An arginine on one of the target's strands sat where the two antibody chains met, hydrogen-bonded to one and salt-bridged to the other. It belonged to a nucleotide modification associated domain-containing protein from Halobacteria.

Target: MDDGVTELEQRSRIYQDETIARIRVLEVPSSETYPRGVKYAFHYGVRGAPNPIIRFDNHHGPDELHLETETFELNRPALTTLRNAWIAALPAAKRSDWR

Starting antibody Fv: VH: QVQLVQSGAEVKKPGSSVKVSCKASGYNFTNDYISWVRQAPGQGLEWMGRIYPKYGKTNYAQKFQGRVTITADKSTSTAYMELSSLRSEDTAVYYCARRDYQSLDDDTLGYWGQGTTVTVSS VL: QSVLTQPPSASGTPGQRVTISCSGSSSNIGNSNINWYQQLPGTAPKLLIYDNELRPRGVPDRFSGSKSGTSASLAISGLQSEDEADYYCAAFDEGSGIRVFGGGIKLTVL

All structures and binding effects here were computed, and would need experiments to confirm them. HC and LC mark the antibody's heavy and light chains, each numbered sequentially, and residues without a prefix belong to the target.

The first mutant, HC Asn31Gly, removed a CDR-H1 side chain that hydrogen-bonded to Thr71 and the backbone of Thr69. The call: predicted binding was flat, so the starting design remained the baseline. Glycine only grazed His66 and Thr71, but HC Asn28 picked up a bond to Thr71, which may have compensated.

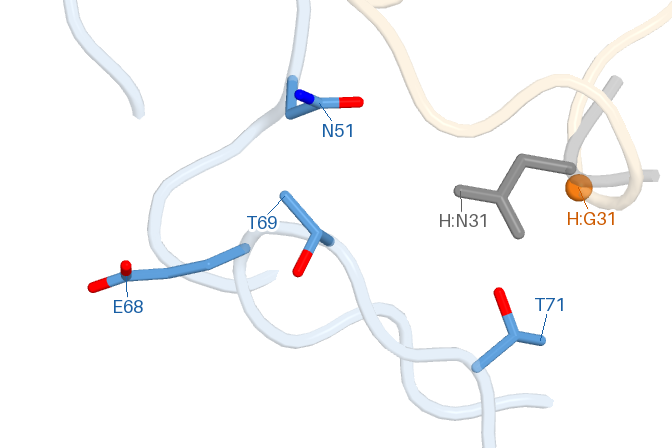
HC Asn31Gly, with the old residue in gray, the new in orange, and target residues including Thr69 and Thr71 in blue. Only one of the repeated predictions is pictured each time, with dashes for its possible hydrogen bonds; only those that persist from model to model count as bonds in the text.

HC Gln102Glu changed a CDR-H3 residue that leaned on Arg47, bonded to the Gly48 backbone and used its own backbone to hold Arg22. The computed guess was that it strengthened binding, and it became the baseline. Glutamate kept the Arg22 bond and settled against Ile20. Its charge probably suited this arginine-rich patch, although it formed no salt bridge in this model.

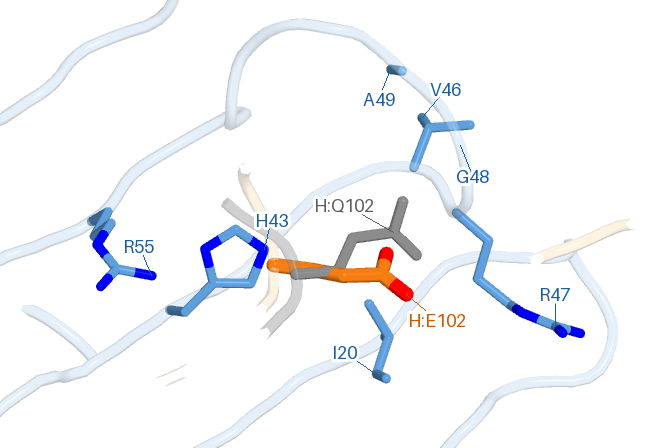
HC Gln102Glu among Ile20, Arg47, Gly48 and Arg55.

HC Asp105Thr + LC Asp51Tyr replaced two acids, salt-bridged to Arg24 and Arg22 respectively. Adding the pair was expected to make binding far weaker, and it was dropped. The antibody could not be placed reliably on the target, leaving no contacts to interpret. Lost charge pairing or tyrosine's bulk could have been responsible.

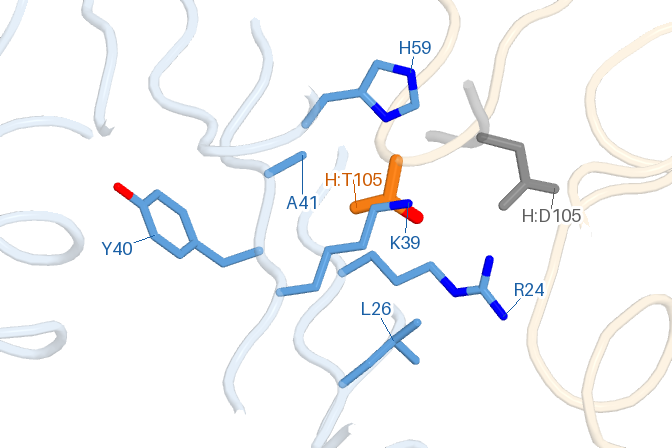
HC Asp105Thr with Arg24, Lys39 and His59.

HC Tyr101Val shrank a CDR-H3 residue that lay against His43 and the loop from Ala49 to Pro52, bonding to the backbones of Val46 and Ala49. This mutant's modelled engagement with the target likely intensified, making it the baseline. Valine still touched Pro50 and Asn51 and kept a backbone bond to Arg55, while HC Glu102 gained a salt bridge to Arg47. The smaller side chain may have let its neighbours seat better.

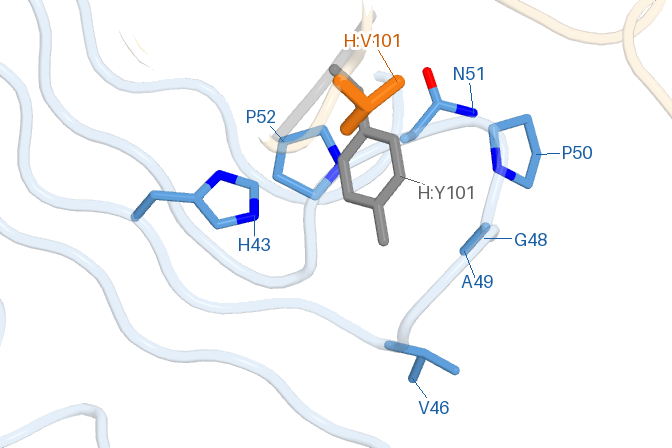
HC Tyr101Val beside His43, Pro50, Asn51 and Pro52.

LC Asn31Val + LC Gly97Glu altered CDR-L1 and CDR-L3 positions that had no lasting target contact in the baseline. The prediction came out as binding up, and both were kept. Valine nestled against Asp2 and Val5, with a backbone bond to Arg24. Glutamate hydrogen-bonded to Tyr34 and paired with Lys39. Either the added packing or the new charge pair could explain the gain.

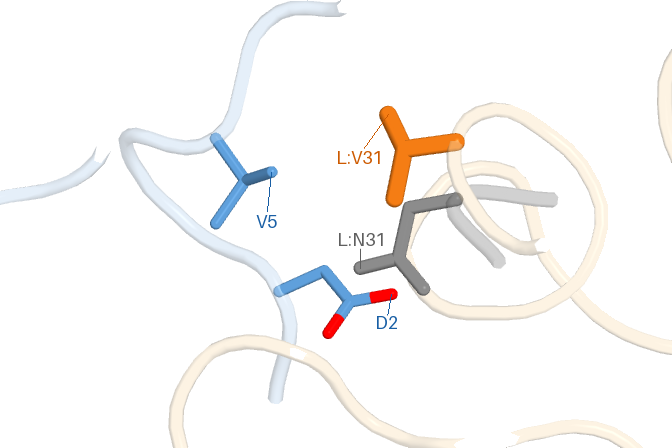
LC Asn31Val next to Asp2 and Val5.

LC Val31Tyr + LC Ser32Tyr put rings in place of that valine and a serine bonded to Asp2. The estimate was that this greatly weakened binding, so the baseline stood. Both tyrosines rested on Val5, but neither held Asp2, and LC Ser27 lost its backbone bond there too. Together, the rings may have been too bulky for the target's N-terminal segment.

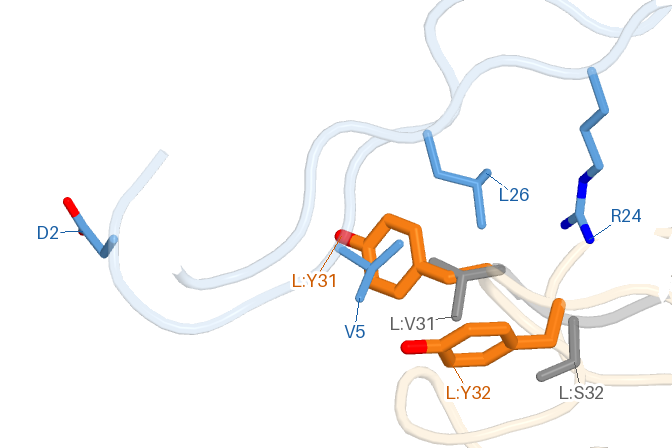
LC Val31Tyr + LC Ser32Tyr with Asp2, Val5, Arg24 and Leu26.

HC Gly26Asp + HC Ser103Phe changed a glycine that brushed Pro50 and a CDR-H3 serine whose backbone bonded to Arg55. Adding them was predicted to make binding weaker, and neither was kept. Aspartate found no steady partner, while phenylalanine lost the Arg55 bond and only skimmed Arg22. Bonds to Pro50, Glu64 and Thr69 also disappeared, suggesting that the heavy chain had shifted.

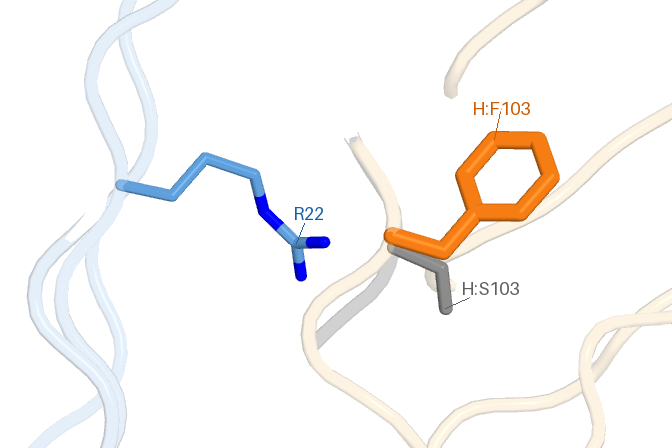
HC Ser103Phe near Arg22.

HC Tyr55Met replaced a CDR-H2 ring that lay on His60 and Pro62 and hydrogen-bonded to Glu64. Computed engagement likely remained steady, and the baseline kept its tyrosine. Methionine retained only the Pro62 contact, so hydrophobic packing there may have mattered more than the hydroxyl.

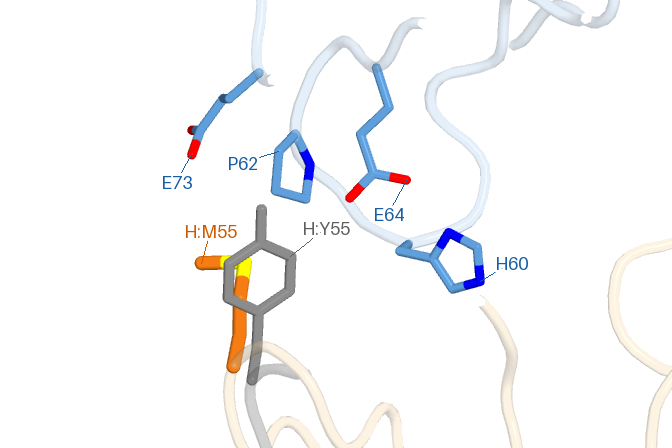
HC Tyr55Met among His60, Pro62, Glu64 and Glu73.

HC Ser103Glu returned to the serine bonded to Arg55. Here the call was predicted binding down, so serine stayed. The backbone bond survived, but the acid gained no partner, and the light chain lost contacts with Asp2 and Lys39. A longer side chain may have fitted poorly at this point in the loop.

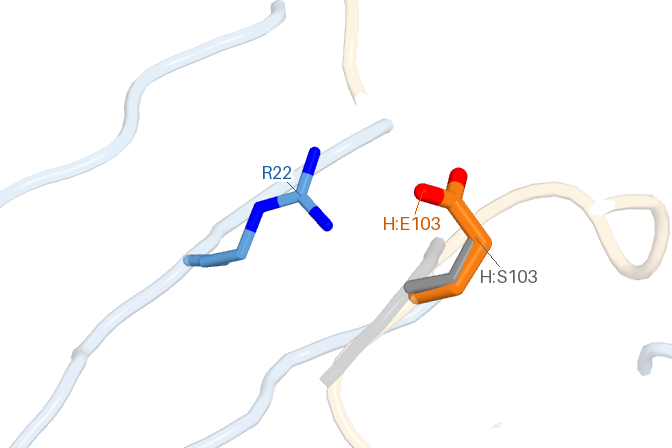
HC Ser103Glu shown with Arg22.

HC Asn31His put a ring where asparagine bonded to Thr69 and Thr71. The modelled guess was that it left binding unchanged, and it was not adopted. Histidine rested against Thr71 without either bond. As with glycine, those bonds appeared dispensable.

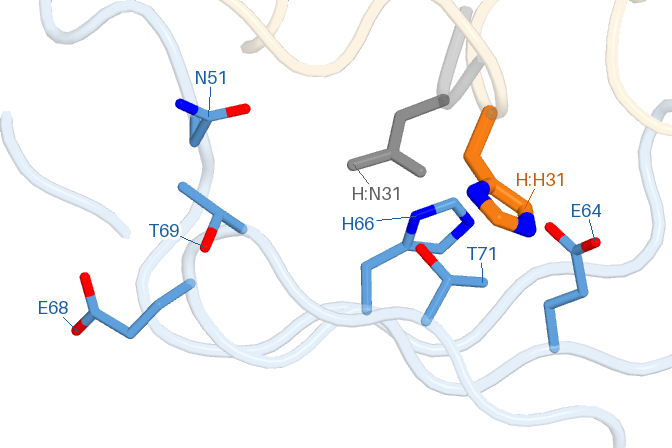
HC Asn31His near His66, Thr69 and Thr71.

HC Ser103Glu + LC Asn33Asp combined the earlier mutation at the Arg55 contact with an acid in place of an asparagine bonded to Gln10. Adding both was expected to make binding much weaker, and the baseline held. Each acid formed a salt bridge to Arg22 and kept the old bond, but HC Glu102 lost its bridge to Arg47. The drop exceeded that of HC Ser103Glu alone, implicating the aspartate in this pairing, perhaps through crowding of negative charges around Arg22.

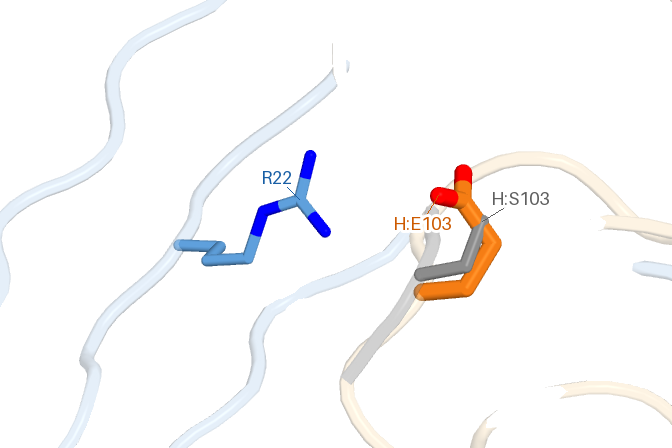
HC Ser103Glu, from the double mutant, beside Arg22.

LC Glu94Asp shortened a CDR-L3 acid that bridged to Arg24 and Lys39, touched Val5 and Leu26, and made a backbone bond to Asp2. The mutant's predicted engagement likely faded, so glutamate stayed. Aspartate managed only a glancing contact with Asp3. The charge was the same, but one methylene less apparently put both basic partners out of reach.

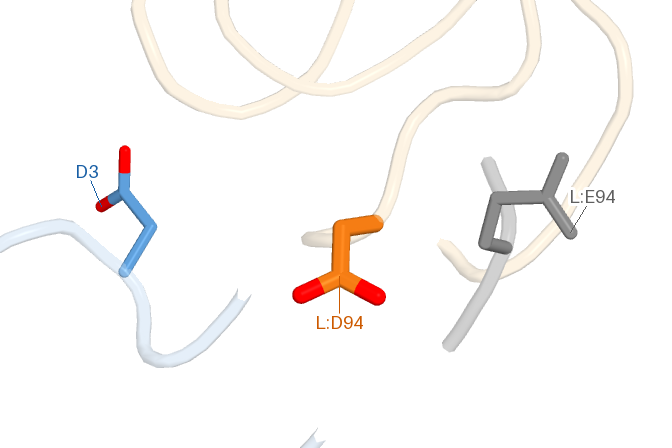
LC Glu94Asp near Asp3, with the old binder overlaid on the new pose.

HC Tyr33Asp + LC Gly30Ser replaced a CDR-H1 tyrosine, which lay on His60 and bonded to the His59 backbone, and a glycine with no stable contact. The computed call was binding up, and both joined the baseline. Aspartate stayed against His60 and hydrogen-bonded to it, while serine found no partner. That made the new polar contact a plausible cause, though serine could have helped by shaping its loop.

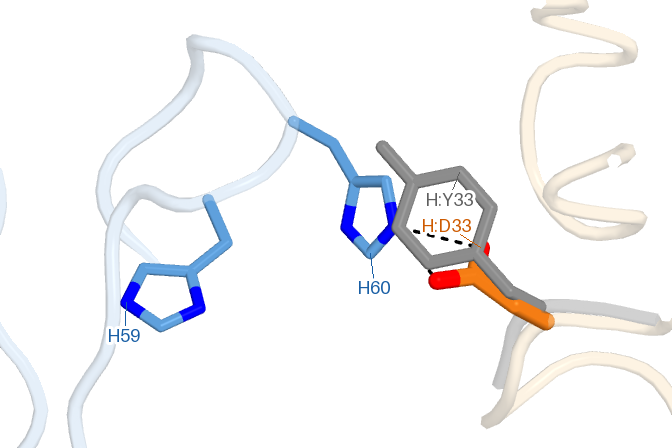
HC Tyr33Asp with His59 and His60.

HC Leu104Glu + LC Glu94Lys put a charge in place of a leucine tucked among Arg22, Ile23, Arg24 and Ala41, and reversed the charge facing Arg24 and Lys39. The prediction was that this sharply weakened binding, and the pair was discarded. The new glutamate bridged to both arginines and bonded to Gln10, while lysine touched only Asp3. Those bridges probably could not repay the lost hydrophobic packing, the charge reversal, or both.

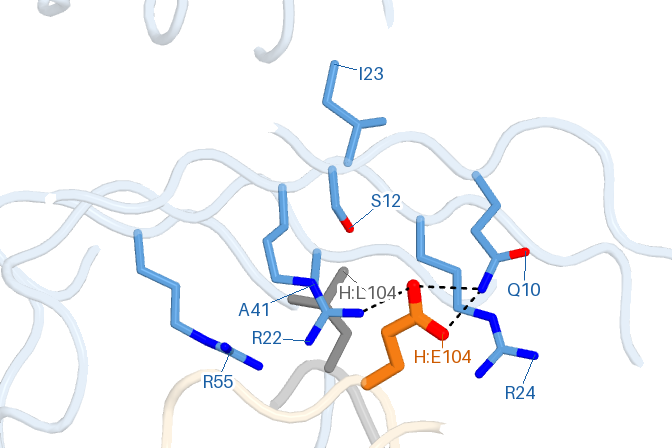
HC Leu104Glu among Gln10, Arg22, Ile23, Arg24 and Ala41.

HC Asp105Ser removed a CDR-H3 acid that by now only brushed Arg24. Adding it was expected to make binding tighter, and it became the baseline. Serine touched Arg24 just as lightly, but backbone bonds appeared from HC Val101 to Arg55 and from HC Leu104 to Arg24. A small neutral residue may have let the loop settle. Since this charge was dispensable here, LC Asp51Tyr became the likelier culprit in the earlier pair, though it was never tested alone.

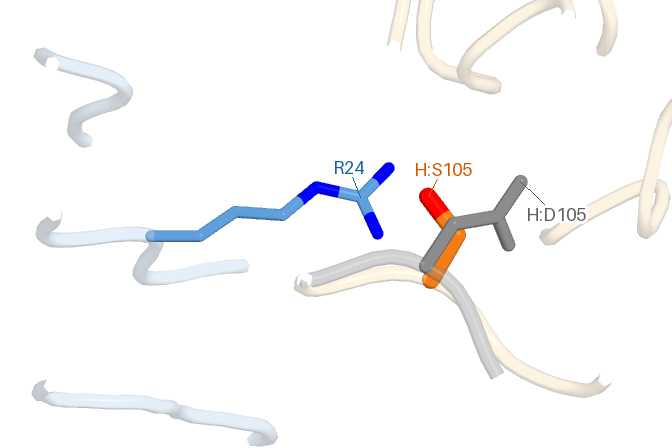
HC Asp105Ser next to Arg24.

That mutant was the best overall, predicted to bind far better than the start, with a confidently modelled interface. It carried HC Tyr33Asp + HC Tyr101Val + HC Gln102Glu + HC Asp105Ser + LC Gly30Ser + LC Asn31Val + LC Gly97Glu.

Final design: VH: QVQLVQSGAEVKKPGSSVKVSCKASGYNFTNDDISWVRQAPGQGLEWMGRIYPKYGKTNYAQKFQGRVTITADKSTSTAYMELSSLRSEDTAVYYCARRDVESLSDDTLGYWGQGTTVTVSS VL: QSVLTQPPSASGTPGQRVTISCSGSSSNISVSNINWYQQLPGTAPKLLIYDNELRPRGVPDRFSGSKSGTSASLAISGLQSEDEADYYCAAFDEGSEIRVFGGGIKLTVL

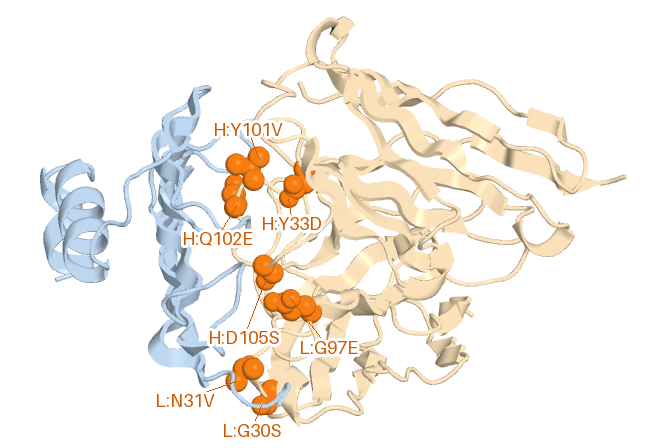
The final complex, with the target in pale blue, the antibody in pale orange and the mutated side chains as orange spheres.

The predictions favored a compact CDR-H3 whose backbone bonded to Arg22, Arg24 and Arg55, with valine at HC 101, small serines at HC 103 and HC 105, and hydrophobic HC Leu104 against the target's strands. Around that core they favored well-placed acids: HC Glu102 near Arg47, LC Asp51 on Arg22, and LC Glu94, long enough to reach Arg24 and Lys39. HC Asp33 at His60, LC Val31 at Val5 and LC Glu97 also came with predicted gains, though only in double mutants. HC 31 and HC 55 tolerated change.

The predictions went against larger residues at HC 103, paired aromatic rings in CDR-L1, a shorter or positive side chain at LC 94, and extra acids around Arg22. Even on this arginine-rich surface, a new salt bridge did not guarantee better predicted binding.